User: One tryptophan catches my eye on this target, a peptidase M14 domain-containing protein from Gammaproteobacteria. It sits in a loop among phenylalanines, valine, leucine and proline, and an 88-residue minibinder is modelled against it. Here are the sequences I'm starting from.
Target: MIQRISRLKAALPELTELERLIDEGSQHMRIRVPAHIQHGEDHLPFYVIEMGSTRKDAPVLALVGGVHGVERIGTQVILSFLKTLIRRLRWDPAAIEQLHRIRLVIIPIVNPGGMADNSRTNPNGVDLMRNAPVEALQRTPFLVGGQRISPKLPWYRGERDKPMEPENQALTDAIHHALKDQPFCMSLDCHSGFGTKDRLWFPYAKSVDPWPGIDSAHAMTELFEYTYPHHDLYLFEPQAHSYTTSGDVWDYLYDDYRTSQPNGCYLPMTLEMGSWLWVKKNPRHLFRYHSLFNPILPHRQQRILRRHLTFFDFLMSATATMANWAPTDALTQQHHHMAALTRWYPGR
Starting binder: MFDDDDDDDFFEDVRRFERLFRKLVEDDENSGDIDSIDVDEDDVKEFLKFLSKLSASMFLFLLKMYFPDFDDDDFSDRLARKIARVLE

Backbone model:
Amino acid sequence: MIQRISRLKAALPELTELERLIDEGSQHMRIRVPAHIQHGEDHLPFYVIEMGSTRKDAPVLALVGGVHGVERIGTQVILSFLKTLIRRLRWDPAAIEQLHRIRLVIIPIVNPGGMADNSRTNPNGVDLMRNAPVEALQRTPFLVGGQRISPKLPWYRGERDKPMEPENQALTDAIHHALKDQPFCMSLDCHSGFGTKDRLWFPYAKSVDPWPGIDSAHAMTELFEYTYPHHDLYLFEPQAHSYTTSGDVWDYLYDDYRTSQPNGCYLPMTLEMGSWLWVKKNPRHLFRYHSLFNPILPHRQQRILRRHLTFFDFLMSATATMANWAPTDALTQQHHHMAALTRWYPGR
Amino acid sequence: MFDDDDDDDFFEDVRRFERLFRKLVEDDENSGDIDSIDVDEDDVKEFLKFLSKLSASMFLFLLKMYFPDFDDDDFSDRLARKIARVLE
Repeated sequence: MIQRISRLKAALPELTELERLIDEGSQHMRIRVPAHIQHGEDHLPFYVIEMGSTRKDAPVLALVGGVHGVERIGTQVILSFLKTLIRRLRWDPAAIEQLHRIRLVIIPIVNPGGMADNSRTNPNGVDLMRNAPVEALQRTPFLVGGQRISPKLPWYRGERDKPMEPENQALTDAIHHALKDQPFCMSLDCHSGFGTKDRLWFPYAKSVDPWPGIDSAHAMTELFEYTYPHHDLYLFEPQAHSYTTSGDVWDYLYDDYRTSQPNGCYLPMTLEMGSWLWVKKNPRHLFRYHSLFNPILPHRQQRILRRHLTFFDFLMSATATMANWAPTDALTQQHHHMAALTRWYPGR
Repeated sequence: MFDDDDDDDFFEDVRRFERLFRKLVEDDENSGDIDSIDVDEDDVKEFLKFLSKLSASMFLFLLKMYFPDFDDDDFSDRLARKIARVLE
């Protein structure tokens, strides 16, 4: 018991911190553990935290991290936001009031087994971002786009005709539950990788063609850029501008939402934090494996955490007011659609 | 500006990636048999261990840098199957 707990704390400090934050903020939380993920002799809890409004018509914001276990900074930015939020709720009635205008869903560690192993994949060698039952409409890049040949190759999708991995089943069930009958929804999935910029991706991963929701993506992007004109550190773009994939869980969740709620507005986004942003003053760090996904120096880590808190705060307010800025009438929808094509699909 | 032991490991792994991937490509062009491969299993295991540690963006960057003409879907599937079979 004591030795196993010590090994778990060393391998998975993010889970320890999450459980501590749950204890600290429990009066503001509705907590579910819909699954336990087997990892050796351990059964790691899959936490789903709900905060804020219980009204059926409240706009929904979902914050998700740790889909790739090696991308620990994605979980850490969410935990930093959660810590800030629960501590602010102790003294700031305006924060309490703002929180209760939305339904906030937080899943900080989707892949606890992979995170304990410092692996992109889950314990079965499956890449959870390639595992959902959705197929690319065009060519995908070699291996990166997903493969069903072997769990020993990277970007493994799992076996054809098998259910999603338990982590993805728990994730998709939680998101389906949160989005059901909700007309205004956003989600942010926090990742990291190689890149010279932080990227805010929106669908599709499965197609190079314009996503049906690009008007909503444009409206949100324009709102953020208008509100924060000196915060020009994000590149907002379709996922497929970087590369295409099969099995993207957010493509799957969006298509399901659109089918069941064709008049609703759901904007799933992925934050892809670029490694160059924390190694650029010391480029030799680029060639360290840990640095491919996470900052090494403590002051770099703190800067990354602070950088993204502004965007999380913006998402809280944007979700609460989504009925005011999301395109819902035909004229506004057409305006943002044409502006989106001009911005992201020149020559169409 | 300071040497770091981790830097040397990654550089060596990138060089190993280039050597082995080039060998795998050349073997496929010469053999024509998709079920055979003329490389050491241990080298393939190290190659796959390296790949499993890369982000999608880093892999695509390396592929474009060292193999700019690699974009044949039929060839890509054949090569991936060859690599997987070495480990069976």
What does that tryptophan meet, and what surrounds it?

Model: First, a caution: every structure and every outcome here is computed, and nothing has been measured. The tryptophan is the target's W155. In the starting model, the binder's A56 and F59, both on helix 3, pack against it. Nearby, the target offers more greasy surface: P141, F142, V144, I149, L153 and P154. Further along come F194, F287 and Y289, with arginines R120, R139, R284 and R288 around them. So the site mixes oily patches with positive charge, and the binder meets it with hydrophobic side chains and many acids.

User: Start beside W155, then. F59 on helix 3 packs on the target's F142, V144 and W155. The edit is F to W at position 59. Is this mutant predicted to bind the target less well than the incumbent, which for now is the starting design?

Model: Yes, weaker binding is predicted, and the starting design stays the incumbent. W59 keeps all three contacts and its side chain even adds an H-bond to the backbone of F142, while A84 elsewhere loses its packing on L153. Tryptophan is bulkier than phenylalanine, so a tight fit may be disturbed, though the local contacts alone don't show a loss.

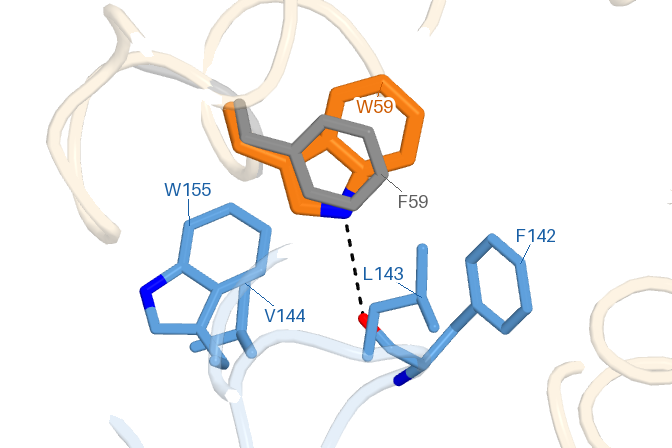
F59W in close-up, with the old side chain gray, the new one orange, and the target's F142, L143, V144 and W155 blue. Dashes in these pictures mark polar contacts in a single prediction; some don't hold up in repeat predictions, and the text doesn't count them.

User: Next, three edits together: F to L at position 10, L to A at 48 and L to W at 87. F10 on helix 1 packs on F287 and Y289, L48 on helix 2 packs on L153, and L87 on helix 4 packs on K152 and H-bonds to it through its backbone. What's the predicted effect on binding?

Model: Negative. The incumbent is unchanged. None of the three new side chains is placed with confidence, so the model can't say what replaces the old contacts. Leucine has no aromatic ring to offer F287 and Y289, and alanine offers less surface to L153; either could contribute, but the three edits can't be separated.

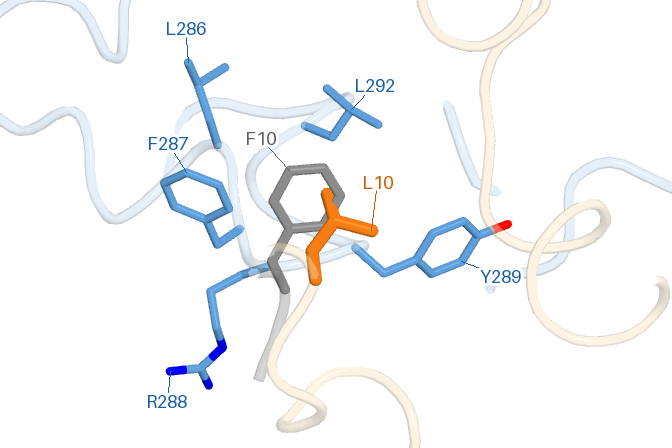
F10L in close-up, near the target's F287, Y289 and L292.

User: Another three: F to E at position 11, L to A at 51 and L to I at 87. F11 on helix 1 packs on F287, L51 on helix 2 packs on P154, and L87 has the K152 contacts you just heard about. Is binding predicted to be better after these edits, or not?

Model: Better, yes, and all three are carried forward in a new incumbent. E11 still packs on F287, A51 only grazes R120, P154 and W155, and I87 keeps its packing on K152 but not the backbone H-bond. Elsewhere, L79 now packs on F142 and D4 loses a salt bridge with R288. An acid at 11 may suit a neighborhood holding R284 and R288, but no single edit can be credited.

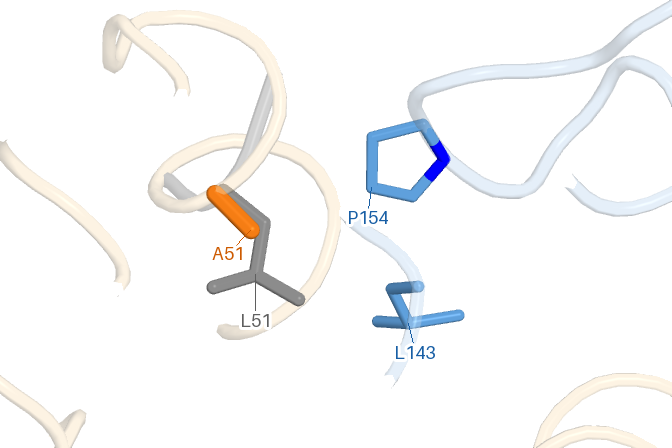
L51A in close-up, near the target's L143 and P154.

User: On that incumbent, the edits are F to W at position 50, S to W at 55 and I to M at 83. F50 on helix 2 packs on Y289, S55 in the following loop packs on F293, and I83 on helix 4 has only slight contact with F142 and L153. Tell me whether this mutant is predicted to bind better or worse.

Model: Worse, by a wide margin, so the incumbent holds. The model places none of the three new side chains reliably. Two tryptophans add a lot of bulk, and crowding is a reasonable suspicion, but the combination doesn't reveal which edit does the harm.

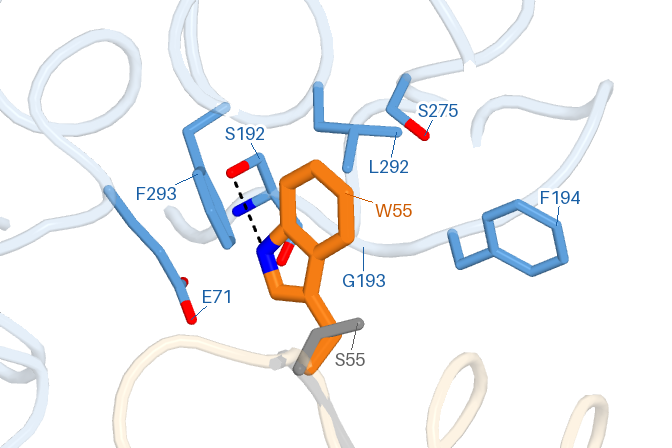
S55W in close-up, near the target's G193, F194, L292 and F293.

User: Now a single edit, K to V at position 53. K53 on helix 2 lies along Y289. Does it impair the predicted binding?

Model: Yes, binding is badly impaired in the prediction, and the lysine stays. V53 still packs on Y289, so the contact itself survives. What goes is the lysine's length and positive charge, and the likely inference is that one or both matter beside this tyrosine.

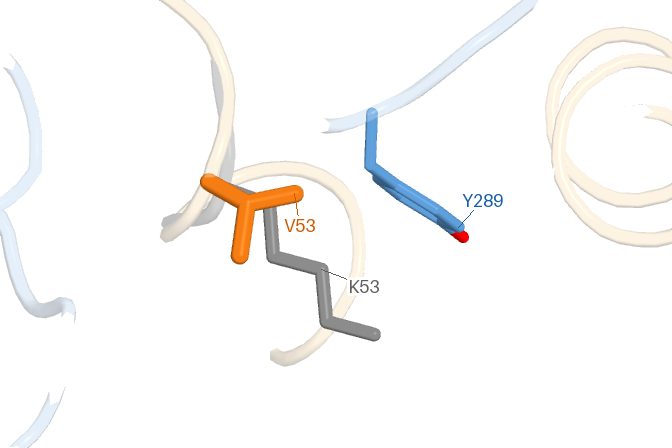
K53V in close-up, beside the target's Y289.

User: Back to the tryptophan. A56, at the start of helix 3, packs on V144, W155 and Y243. The edit is A to L at position 56. Is weaker binding than the incumbent's predicted here?

Model: Yes, much weaker binding is predicted, and alanine is kept. The new leucine has no dependable position in the model. Since this edit stands alone, the drop belongs to it, and the probable cause is size: a small side chain fits between V144, W155 and Y243, where a larger one may clash.

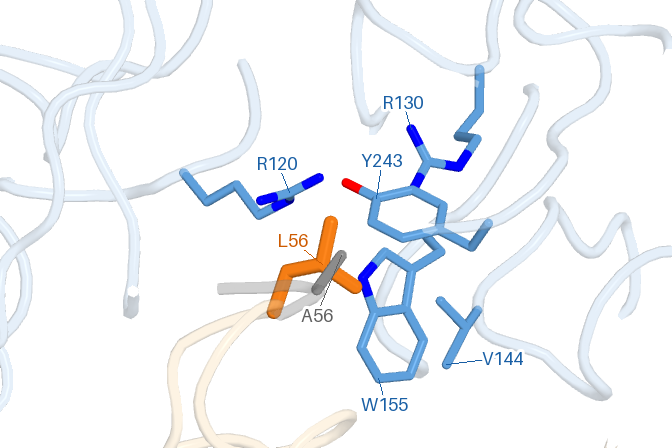
A56L in close-up, near the target's V144, W155 and Y243.

User: Then the same neighborhood with a smaller side chain: F to V at position 59, where F59 packs on F142, V144 and W155. What's the predicted effect?

Model: Negative, and strongly so; F59 remains in the incumbent. The model is unsure where V59 goes. Valine is smaller than phenylalanine and has no ring, so it probably fills less of the space beside F142 and W155.

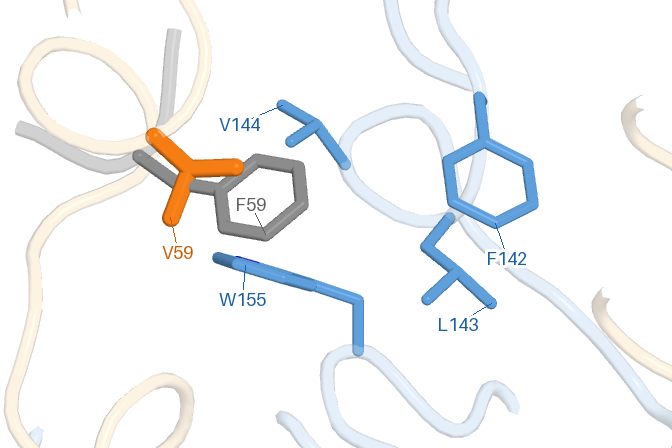
F59V in close-up, near the target's F142, V144 and W155.

User: Now the loop before helix 4. D73 packs on the target's R139, and the edit is D to Y at position 73. Is binding predicted to be better after it, or not?

Model: Better, yes, so Y73 is carried forward. Y73 itself makes no lasting contact with the target in this model. Instead, neighboring D74 gains a salt bridge with R139, and the side chain of S57 gains an H-bond to the backbone of F194. Perhaps R139 is served well enough by D74, leaving position 73 free to give up its charge.

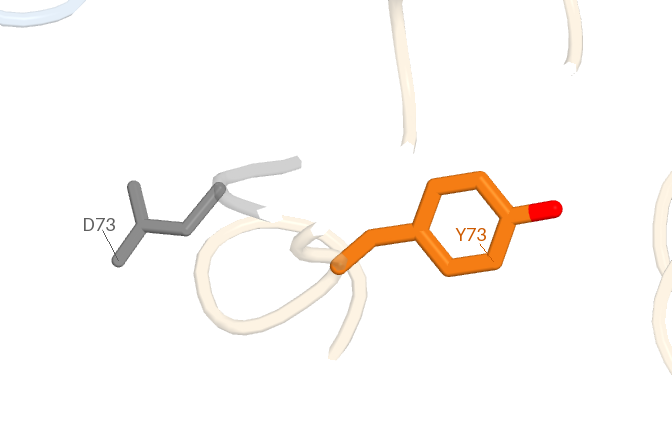
D73Y in close-up, with the old binder laid onto the new pose and no target residue close enough to be drawn.

User: Against this newer incumbent, three edits: K to H at position 53, F to L at 75 and A to L at 84. K53 packs on Y289, F75 in the loop has no steady partner, and A84 on helix 4 packs on L153. Tell me whether the mutant is predicted to bind better or worse.

Model: Worse, and the incumbent stands. H53 still packs on Y289, L75 just brushes F142, and L84 shifts to S150 and K152, giving up L153. Histidine is shorter than lysine and less reliably charged, which would fit the earlier loss with valine, but the change at 84 could equally be responsible.

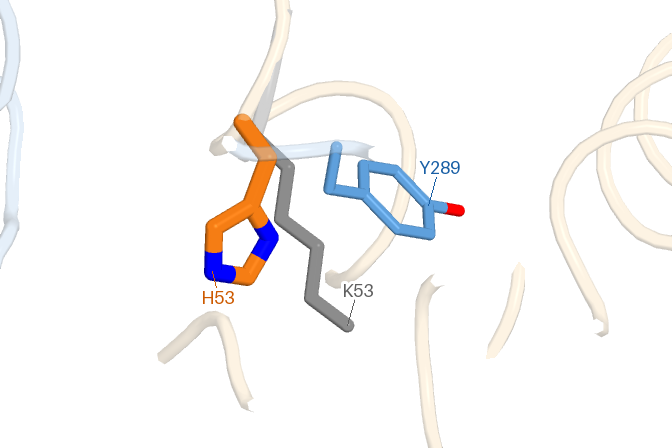
K53H in close-up, beside the target's Y289.

User: Three more: M to L at position 58, L to N at 79 and A to F at 80. M58 on helix 3 packs on F194, L79 on helix 4 packs on F142, and A80 sits lightly near F142, L143, I149 and L153. Does this set impair the predicted binding?

Model: Yes, binding is severely impaired in the prediction, and none of the three is kept. All the new side chains are poorly resolved in the model. A polar asparagine is an unlikely match for F142, and a phenylalanine at 80 adds bulk beside several hydrophobic residues, but these remain suspects rather than proven causes.

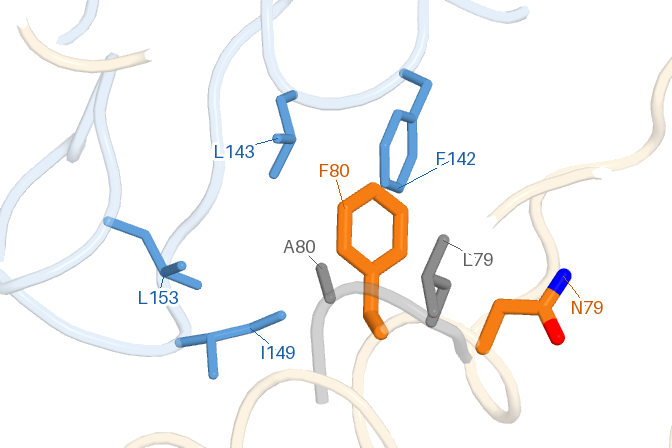
L79N and A80F in close-up, near the target's F142, L143, I149 and L153.

User: F to V at position 59 again, this time with Y73 in the background. F59 still packs on F142, V144 and W155. Is this mutant predicted to bind less well than the incumbent?

Model: Yes, much weaker binding is predicted again, and phenylalanine stays. This time V59 is placed, packing on V144 and W155 but no longer on F142. That supports the earlier inference: valine is too small to cover everything the ring covers.

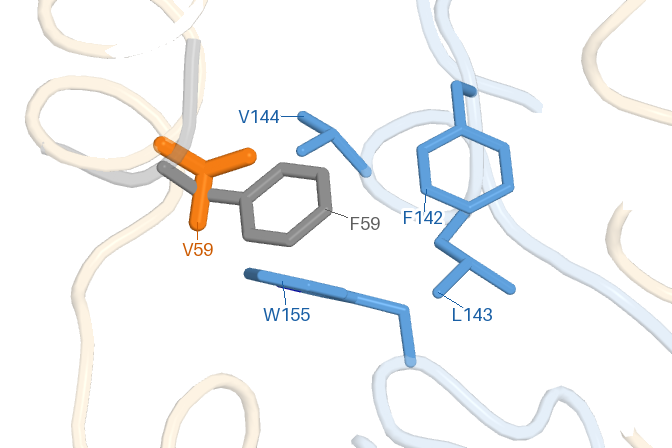
F59V in close-up on the incumbent carrying Y73, near the target's F142, V144 and W155.

User: And K to V at position 53, also repeated on the incumbent with Y73, where K53 packs on Y289. What's the predicted effect?

Model: Negative, though less drastic than before; lysine is retained. V53 again keeps Y289. Around it, D7 loses its salt bridge with R288, F10 its packing on Y289 and E11 its packing on F287, while S55 gains G193. Losing the long, charged side chain again looks costly, and here helix 1 loses contacts too.

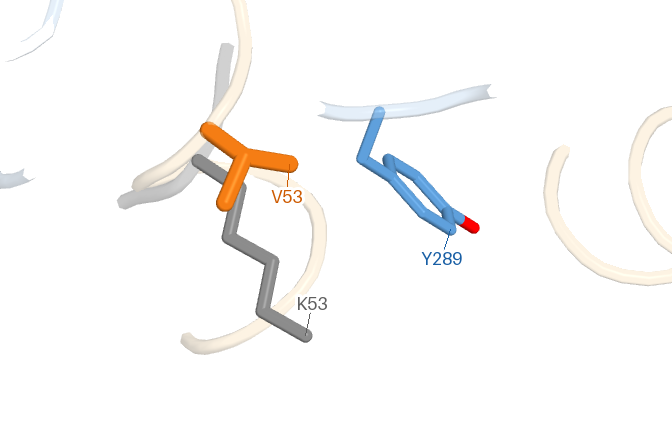
K53V in close-up on the incumbent carrying Y73, beside the target's Y289.

User: Charges next: D to K at position 7, D to L at 74 and R to Q at 81. D7 on helix 1 packs on R288 and forms a salt bridge with it, D74 in the loop forms one with R139, and R81 on helix 4 packs on I149. Is binding predicted to be better, or not?

Model: Not better; essentially unchanged, so the incumbent stays as it is. K7 only skims F287 and R288, L74 has no stable contact, and Q81 still packs on I149. Two salt bridges vanish without a predicted penalty, which the contacts don't explain. One edit may be offsetting another.

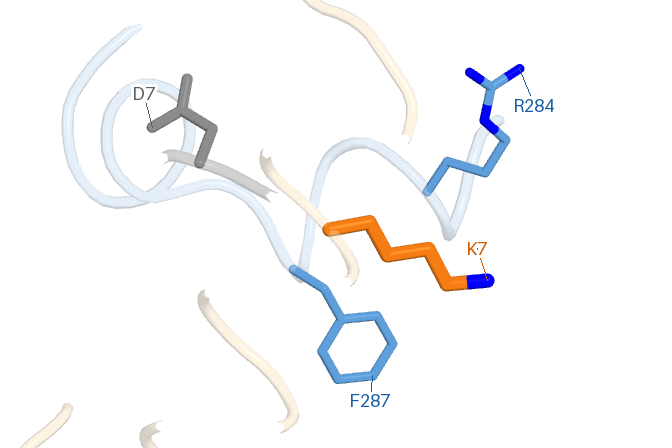
D7K in close-up, with the old binder laid onto the new pose, near the target's R284 and F287.

User: Another loop acid: D71 comes only marginally close to R139. The edit is D to Y at position 71. Tell me whether the mutant is predicted to bind better or worse than the incumbent.

Model: Neither; predicted binding looks about equal, and D71 is left in place. Y71 settles on no target residue. With so little contact before or after, a small effect is what one would expect.

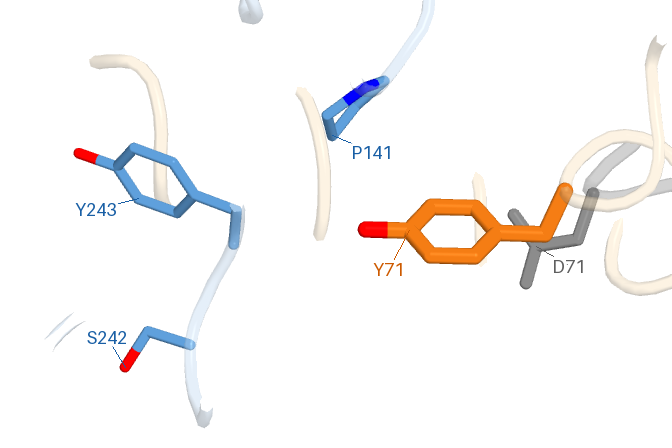
D71Y in close-up, near the target's P141, S242 and Y243.

User: Three edits again: L to V at position 20, F to M at 21 and S to P at 55. L20 on helix 1 has no steady contact, F21 beside it packs on F142, and S55 packs on F293 while its side chain H-bonds to the backbone of F194. Does this impair the predicted binding?

Model: No, the prediction is that it improves binding, and all three edits join the incumbent. V20 still touches nothing steadily and M21 still packs on F142. P55 gives up the H-bond but packs on G193, F194, L292 and F293, while E11 loses F287. The broader nonpolar contact at 55 is the likeliest contributor, though the edits aren't tested apart.

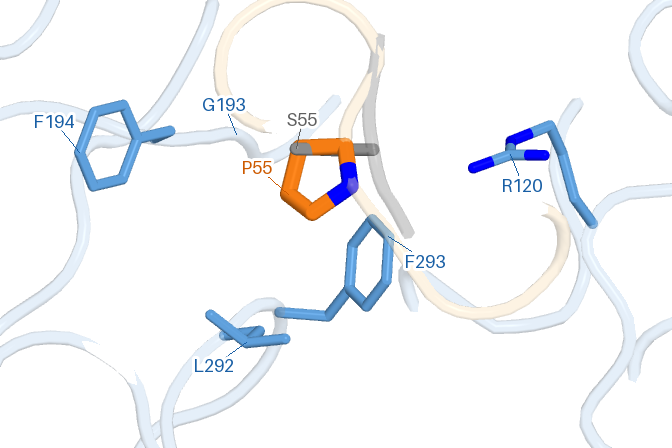
S55P in close-up, near the target's G193, F194, L292 and F293.

User: On that version, the edits are D to L at position 6, L to S at 54 and F to W at 59. D6 on helix 1 touches nothing steadily, L54 in the loop H-bonds to R120 through its backbone, and F59 has its usual three partners. Is weaker binding than the incumbent's predicted?

Model: Yes, much weaker binding is predicted, and the incumbent is kept. L6 still has no partner. S54 loses the backbone H-bond and just grazes R120, W155 and F293, while W59 keeps V144 and W155 but drops F142. New packing by A51 on P154 and by D72 on P141 and F142 doesn't rescue it. W59 was predicted to be worse alone too, so it probably contributes, but its share is unclear.

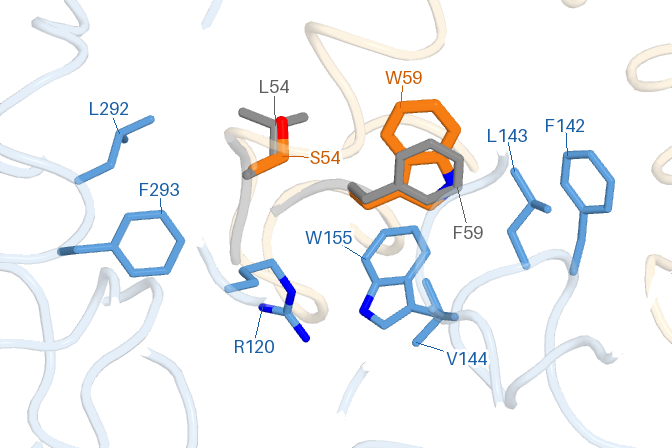
L54S and F59W in close-up, near the target's R120, F142, V144, W155 and F293.

User: And these three: L to I at position 48, A to L at 51 and R to D at 81. L48 on helix 2 packs on L153, A51 has light contact with R120, P154 and W155, and R81 packs on I149. What's the predicted effect?

Model: Negative, and strongly; the incumbent is unchanged. I48 keeps L153 and L51 now packs on P154, but D81 has only a faint contact with I149, and S52 loses its backbone H-bond to R120. A short, charged aspartate is a poor partner for isoleucine, which may be part of the cause; the three can't be untangled.

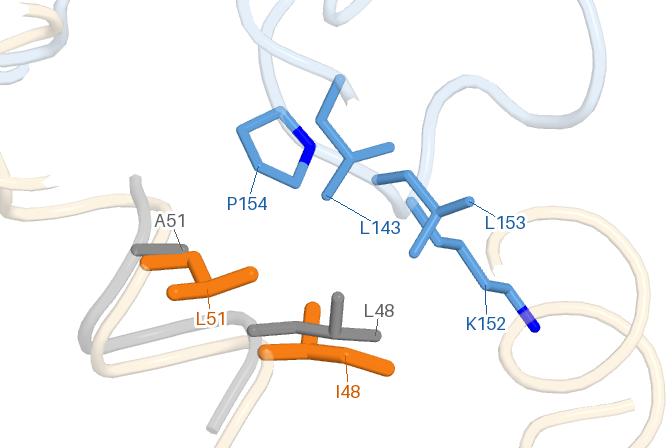
L48I and A51L in close-up, near the target's L143, L153 and P154.

User: So which design comes out on top overall?

Model: The incumbent that carries L20V, F21M and S55P, on top of F11E, L51A, L87I and D73Y. It is predicted to bind far better than the starting design. In its model, E11 forms a salt bridge with R284, and Y73 now packs on R139 beside the D74 salt bridge.
Final binder: MFDDDDDDDFEEDVRRFERVMRKLVEDDENSGDIDSIDVDEDDVKEFLKFASKLPASMFLFLLKMYFPDFDDYDFSDRLARKIARVIE

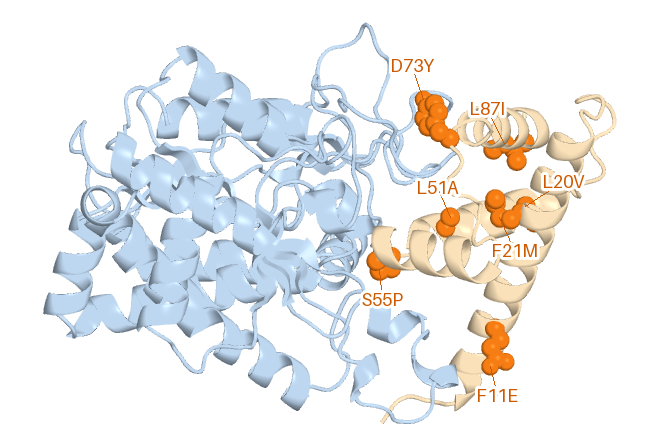
The whole final complex, with the target pale blue, the binder pale orange, and the side chains that differ from the start shown as orange spheres.

User: What does this target want from a binder, then?

Model: The predictions favor a snug, mostly nonpolar core around W155. Position 59 wants phenylalanine: valine loses badly both times it is tried, and tryptophan loses alone despite an extra H-bond. Position 56 wants something as small as alanine, since leucine is heavily penalized.

Beside Y289, position 53 favors lysine. Valine keeps the contact and still loses twice, and histidine appears only in a losing combination. Around F142, nonpolar side chains at 21, 70 and 79 form the modelled contact, and methionine at 21 is at least compatible with improvement. At 55, proline arrives with a gain and tryptophan with a large loss, each alongside other edits, so a compact nonpolar residue is the tentative choice. The backbone H-bonds from 52 and 54 to R120 also look worth preserving, as each is missing from a mutant that is predicted to do much worse.

Acids can answer the target's arginines, as E11 and D74 do in the final model, but more charge isn't automatically better. Tyrosine replaces aspartate at 73 with a predicted gain and at 71 with no change, and losing the salt bridges of D7 and D74 together costs nothing visible in that combination.

What to avoid is bulk at 56 or 59, a side chain too small at 59, and, more tentatively, polar or acidic replacements facing F142 or I149. And don't judge an edit by its contacts alone: tried singly, V53 and W59 both keep their partners, yet both mutants are predicted to bind less well.